The binder covered a strand-and-loop face of the TfoX N-terminal domain-containing protein from Eubacteriales, where methionines and aromatic residues formed a largely nonpolar patch beside a lysine-rich tail. All structures and binding outcomes here were computed, not measured.

Target sequence: MAQKELALYVAEQLAPLGEIRYIPMMGGWLFYYREKLIGGIYGDGFAVKDTSVSRRFMPECREEVWTDTPAALLPCTILEDSGKLCQMVREMYSELPEPKAKKTRKRRRTTNGI

Starting 72-residue minibinder, the first baseline: GNIEQTPETKKIPLMAMDYSPEDNELIEKTYEAMLKKLGKKMSQKKIAKIFLKLLKEMSREEMEELLKELEQ

Structure prediction before any mutation:
């Protein structure tokens, strides 16, 4: 229940951006802005992708290493400031990779028809 | 549902971070269905290990087929 309440709060803080989706994932939550992953809730806090932008907005977090968090995330220390949070996410967008598509089934070629 | 946090279940979000929201919705649904179908027969640790292998190897279409089988 605490993670769901945190997810609703994170969604509220991000709402001014628009185009936010969040989905449950393995007991936590993933957050997307314009179809790109921006971060998630893993353990007891919200974290965002570790980028040059997020490091600039949260310079005090650059040296934290969390063995139990997914790689390439920074704990989000500015969640309480919706305006700053939204600006960070807006600026991060160009640094975020396009989502990788899960493999699609490839059509097999037959040798008999040639 | 009530997913136990184990080293194996923590690895699945690491793999999922690169996928689209739609693929991740399928992944989450399939894992939950697998827990529901198999959770009385094997530990969540074992189920997570199996699912990690399937996630790495299966296409989207194969996972959709698996989900349908699990929901029967």
């Amino acid at each position: 229940m605490a993670q769901k309440e945190l997810a609703l709060y994170v969604a509220e803080q991000l709402a001014p951006l628009g185009e936010i989706r969040y989905i449950p994932m393995m007991g936590g939550w993933l957050f997307y802005y314009r179809e790109k992953l921006i971060g998630g809730i893993y353990g007891d806090g919200f974290a965002v992708k570790d980028t040059s932008v997020s490091r600039r907005f949260m310079p005090e977090c650059r040296e934290e290493v969390w063995t139990d968090t997914p790689a390439a995330l920074l704990p989000c220390t500015i969640l309480e400031d919706s305006g700053k949070l939204c600006q960070m996410v807006r600026e991060m967008y160009s640094e975020l990779p396009e989502p990788k598509a899960k493999k699609t089934r490839k059509r097999r070629r037959t040798t008999n028809g040639i | 549902g009530n997913i136990e946090q184990t080293p194996e279940t923590k690895k699945i979000p690491l793999m999922a971070m690169d996928y689209s929201p739609e693929d991740n919705e399928l992944i989450e649904k399939t894992y939950e269905a697998m827990l529901k179908k198999l959770g009385k027969k094997m530990s969540q640790k074992k189920i997570a290990k199996i699912f990690l292998k399937l996630l790495k190897e299966m296409s989207r279409e194969e996972m959709e087929e698996l989900l349908k089988e699990l929901e029967q």

## Leu14 to Met

Leu14 to Met, in the binder's first helix, seemed not to matter for predicted binding. Leucine grazed target Thr69 and Ala71, while the longer methionine rested against Trp66 and Thr69 without evident benefit. Leucine stayed.

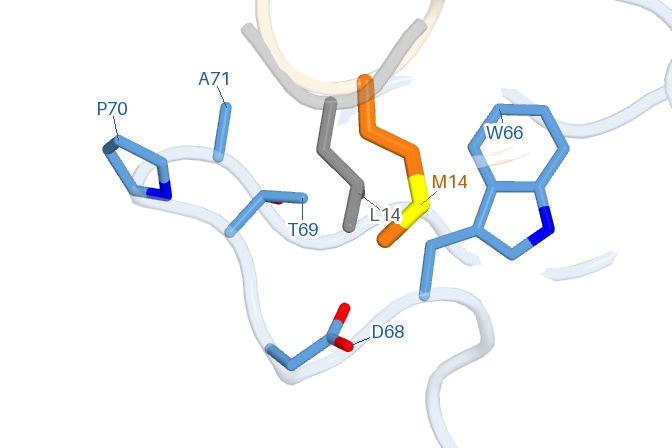
Leu14 to Met, with the old side chain gray, the new one orange, and target residues including Trp66 and Thr69 blue. Each close-up shows one of several predicted models, with close polar atoms joined by dashes; some don't hold up in repeat predictions, and the text doesn't count them.

## Asp18 to Glu and Pro21 to Leu

The mutant combining Asp18 to Glu and Pro21 to Leu was predicted to bind more favorably and became the baseline. In the first helix, Glu18 kept a backbone hydrogen bond to target Lys100 and added a salt bridge to it. In the second, Leu21 added target Ile23 to proline's contacts with Arg21 and Tyr32. Either longer side chain could have helped.

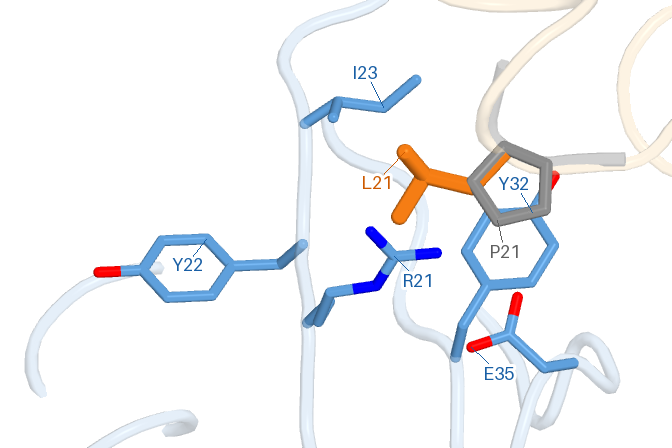
Pro21 to Leu beside target Arg21, Ile23 and Tyr32.

## Leu21 to Pro and Glu28 to Gln

With Leu21 to Pro and Glu28 to Gln, both in the second helix, predicted affinity diminished, and neither was kept. Proline lost target Arg21 and Ile23, whereas glutamine preserved glutamate's contacts, suggesting that the cost lay at position 21.

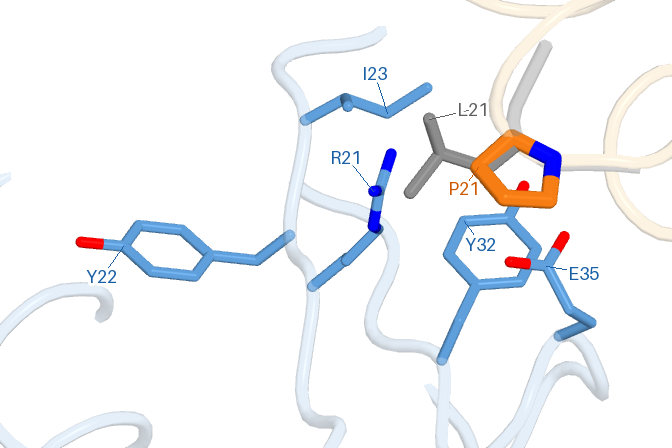
Leu21 to Pro beside target Arg21, Ile23 and Tyr32.

## Leu14 to Phe and Glu61 to Gln

Leu14 to Phe with Glu61 to Gln appeared to make little difference to modelled binding, so the baseline stood. Phenylalanine reached target Trp66, Thr67 and Ala72, where leucine had no lasting contact. In the fourth helix, Gln61 settled against target Arg105, which glutamate had only brushed.

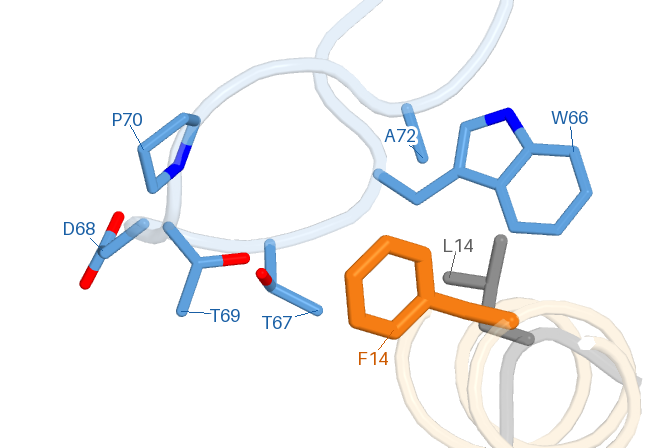
Leu14 to Phe near target Trp66, Thr67 and Ala72.

## Glu28 to Gln

In simulations, the Glu28 to Gln mutant was predicted to bind about as favorably as the baseline, and it was not adopted. Both side chains lay against target Pro24 and Met25 and hydrogen-bonded to the Met26 backbone. The charge therefore looked dispensable, further implicating proline in the earlier paired loss.

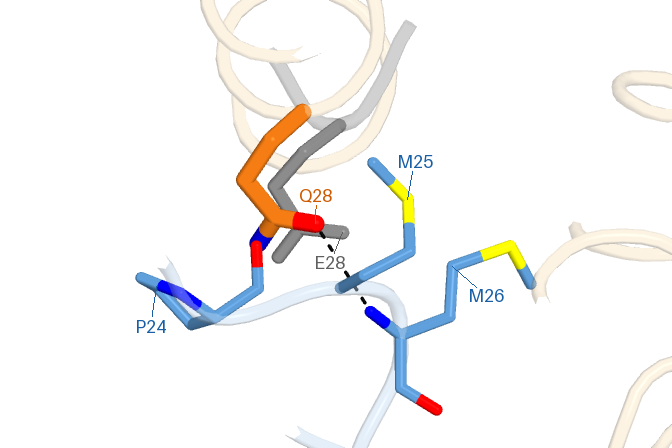
Glu28 to Gln beside target Pro24, Met25 and Met26.

## Lys10 to Glu

Predicted affinity was retained with Lys10 to Glu, in the first helix. Lysine had no persistent partner and glutamate only skimmed target Trp66, which may explain why reversing the charge mattered little. The baseline was unchanged.

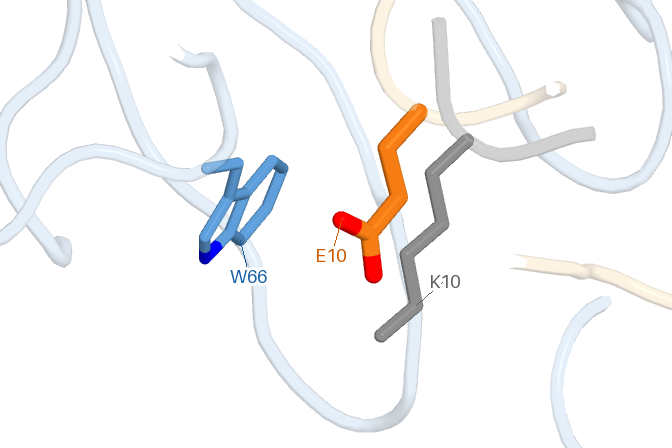
Lys10 to Glu near target Trp66.

## Glu28 to Val

Glu28 to Val seemed to hurt predicted binding and was dropped. Valine still touched target Met25 but lost Pro24 and the hydrogen bond to the Met26 backbone. Since glutamine was tolerated, the position probably needed reach and a polar tip.

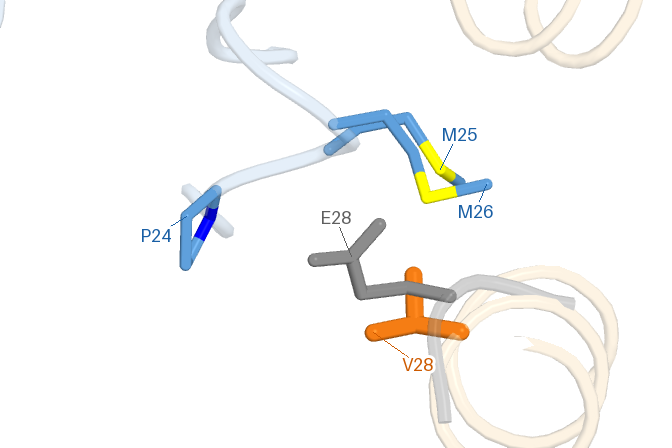
Glu28 to Val beside target Pro24, Met25 and Met26.

## Tyr31 to Leu and Met58 to Asp

The mutant pairing Tyr31 to Leu with Met58 to Asp was computed to bind more favorably, and both substitutions were carried forward. Position 31, in the second helix, still touched target Met26, and loop position 58 kept its backbone hydrogen bond to target Lys102. Elsewhere, binder Pro13 gained target Met25 and binder Leu14 gained target Tyr42, but the contacts singled out neither substitution.

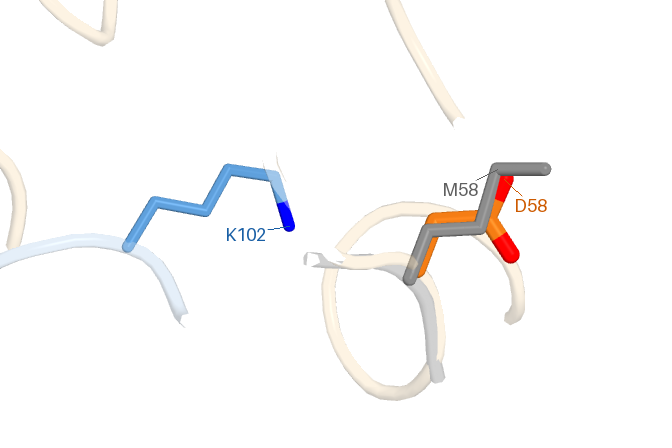
Met58 to Asp near target Lys102.

## Met17 to Ile

With Met17 to Ile, in the first helix, predicted affinity fell sharply. Methionine had nestled against target Leu37, Tyr42 and Leu73, whereas the mutant could not be placed reliably and was discarded. A shorter, branched side chain may have fitted this patch poorly.

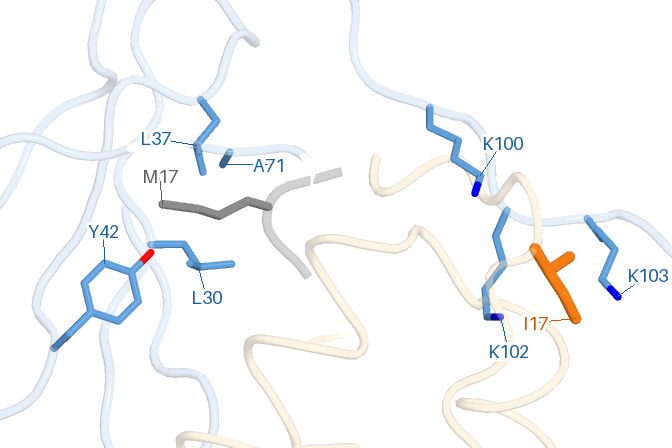
Met17 to Ile, overlaid on the baseline's pose, with target Leu30, Leu37 and Tyr42.

## Ile12 to Lys

Ile12 to Lys, also in the first helix, appeared to damage modelled binding severely and was rejected. Isoleucine had covered target Met25 and Met26, and the mutant yielded no trustworthy arrangement. Placing a charge against those nonpolar side chains was a plausible cause.

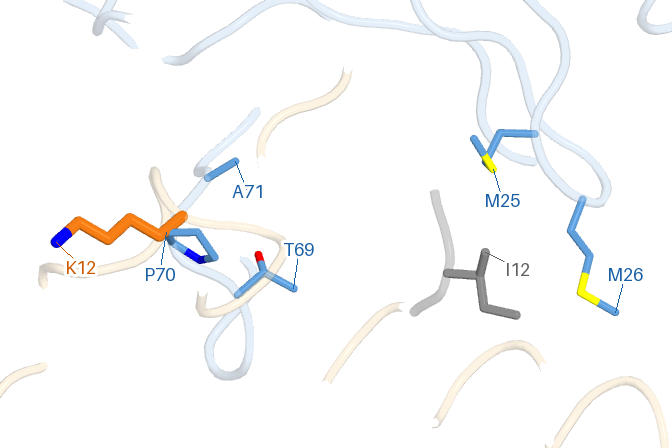
Ile12 to Lys, overlaid on the baseline's pose, with target Met25 and Met26.

## Ala48 to Glu

In simulations, the third-helix mutant Ala48 to Glu was predicted to bind less favorably, so alanine stayed. Alanine had touched target Met26, while glutamate found no stable partner. Its size or charge may have been unwelcome so near the methionine.

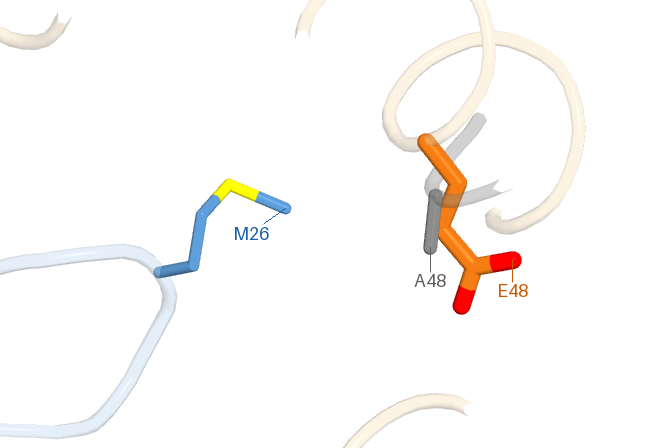
Ala48 to Glu near target Met26.

## Leu14 to Phe and Leu31 to Tyr

With Leu14 to Phe and Leu31 to Tyr, computed affinity declined, and the pair was set aside. Phe14 lost target Tyr42 and only grazed Thr69, while Tyr31 kept target Met26. Binder Thr9, Ile12 and Pro13 each lost a methionine contact, suggesting a shifted first helix, though neither substitution could be blamed alone.

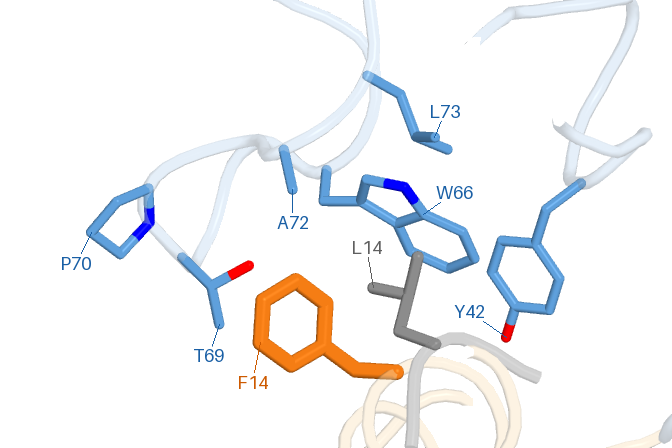
Leu14 to Phe near target Tyr42, Trp66 and Thr69.

## Pro13 to Tyr

Pro13 to Tyr, in the first helix, seemed to help predicted binding and entered the baseline. Proline had touched target Met25 and Tyr42. Tyrosine kept both, added Met26, Leu30, Ile41 and Trp66, and hydrogen-bonded to the Trp29 and Ile41 backbones. Its ring probably filled nonpolar space while its hydroxyl anchored it.

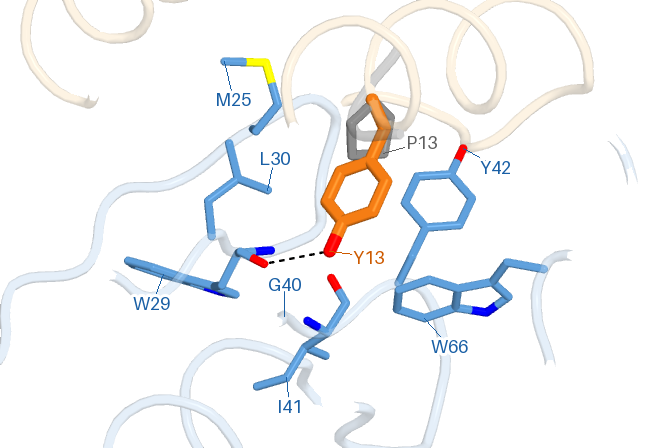
Pro13 to Tyr among target Met25, Trp29, Leu30, Ile41, Tyr42 and Trp66.

## Asp58 to Met

The Asp58 to Met mutant, restoring the original loop residue, was predicted to bind more favorably and became the baseline. Both residues made the same backbone hydrogen bond to target Lys102, so the local contacts did not explain the gain.

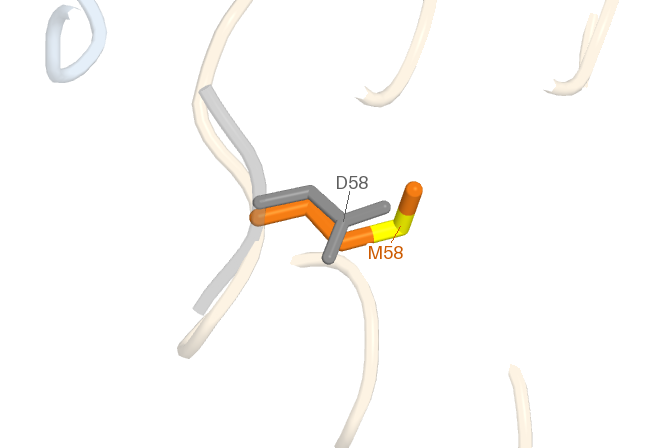
Asp58 to Met, with no target residue close enough to draw.

## Leu21 to Ile and Leu31 to Tyr

With Leu21 to Ile and Leu31 to Tyr, predicted affinity held about level, and neither was adopted. Isoleucine preserved the contacts with target Arg21, Ile23 and Tyr32, and tyrosine met target Met26 as leucine had.

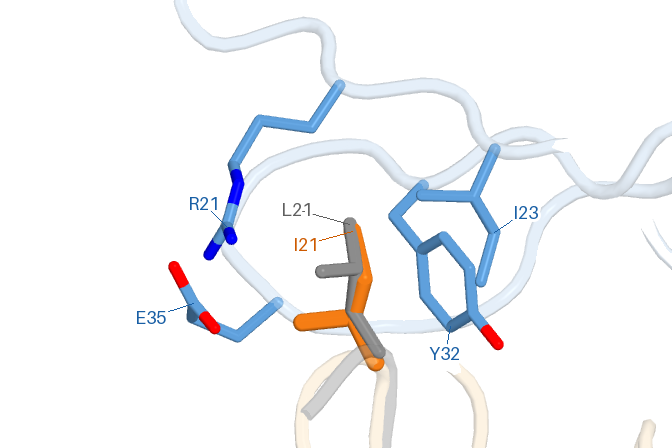
Leu21 to Ile beside target Arg21, Ile23 and Tyr32.

## Thr9 to Trp and Glu57 to Asp

Thr9 to Trp with Glu57 to Asp seemed to weaken predicted binding and was not kept. In the first helix, threonine had touched target Met26 and hydrogen-bonded to Tyr42, while bulky tryptophan merely brushed Tyr42. Binder Gln5 also lost hydrogen bonds. These losses may have outweighed the backbone hydrogen bond that Asp57, in the third helix, gained to target Lys103.

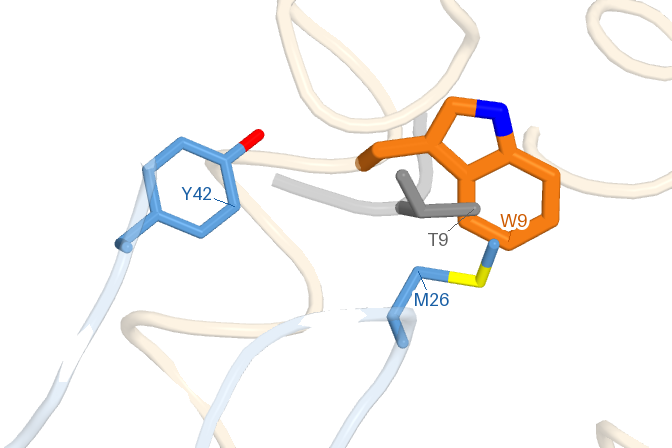
Thr9 to Trp near target Met26 and Tyr42.

## Leu21 to Ile

The Leu21 to Ile mutant was computed to bind about as favorably as the baseline, and leucine stayed. Either isomer covered target Arg21, Ile23 and Tyr32. Since the pairing with Leu31 to Tyr had also been neutral, that substitution probably mattered little in this background.

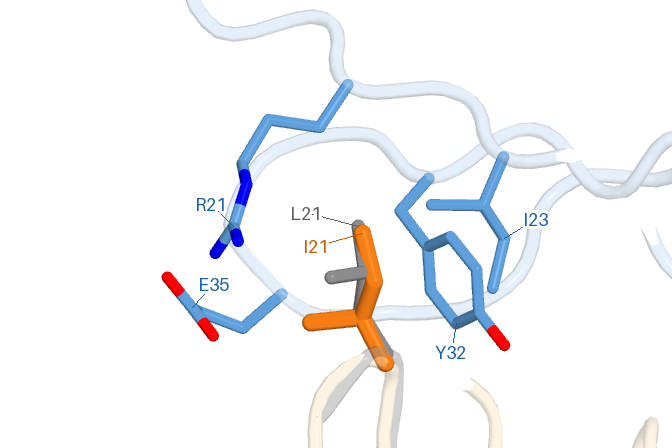
Leu21 to Ile near target Arg21, Ile23, Tyr32 and Glu35.

## What the predictions favored

The best design carried Pro13 to Tyr, Asp18 to Glu, Pro21 to Leu and Tyr31 to Leu. It had a confidently modelled interface and was predicted to bind far better than the start.

Its sequence: GNIEQTPETKKIYLMAMEYSLEDNELIEKTLEAMLKKLGKKMSQKKIAKIFLKLLKEMSREEMEELLKELEQ

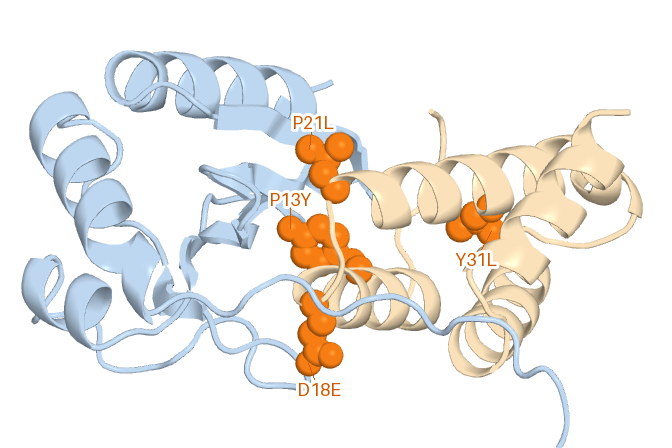
The whole final complex, with the target pale blue, the binder pale orange and the substituted side chains as orange spheres.

The predictions favored a first helix fitted closely to the target's nonpolar patch: hydrophobic Ile12 against target Met26, aromatic Tyr13 bonded to the target backbone, and flexible Met17 against target Leu37 and Leu73. In the second helix, they favored leucine or isoleucine at 21 and glutamate or glutamine at 28, with leucine or tyrosine tolerated at 31 once Tyr13 was present. The target's basic tail was held by backbone hydrogen bonds, packing and a salt bridge from binder Glu18, whose separate value was untested. Methionine was preferred to aspartate at binder position 58 in the final background.

Extra contacts at binder position 14 brought no predicted gain. The predictions argued most strongly against lysine at 12 and isoleucine at 17, and also against valine at 28 and glutamate at 48. Proline at 21 and, less certainly, tryptophan at 9 looked worth avoiding, though that evidence came from paired substitutions.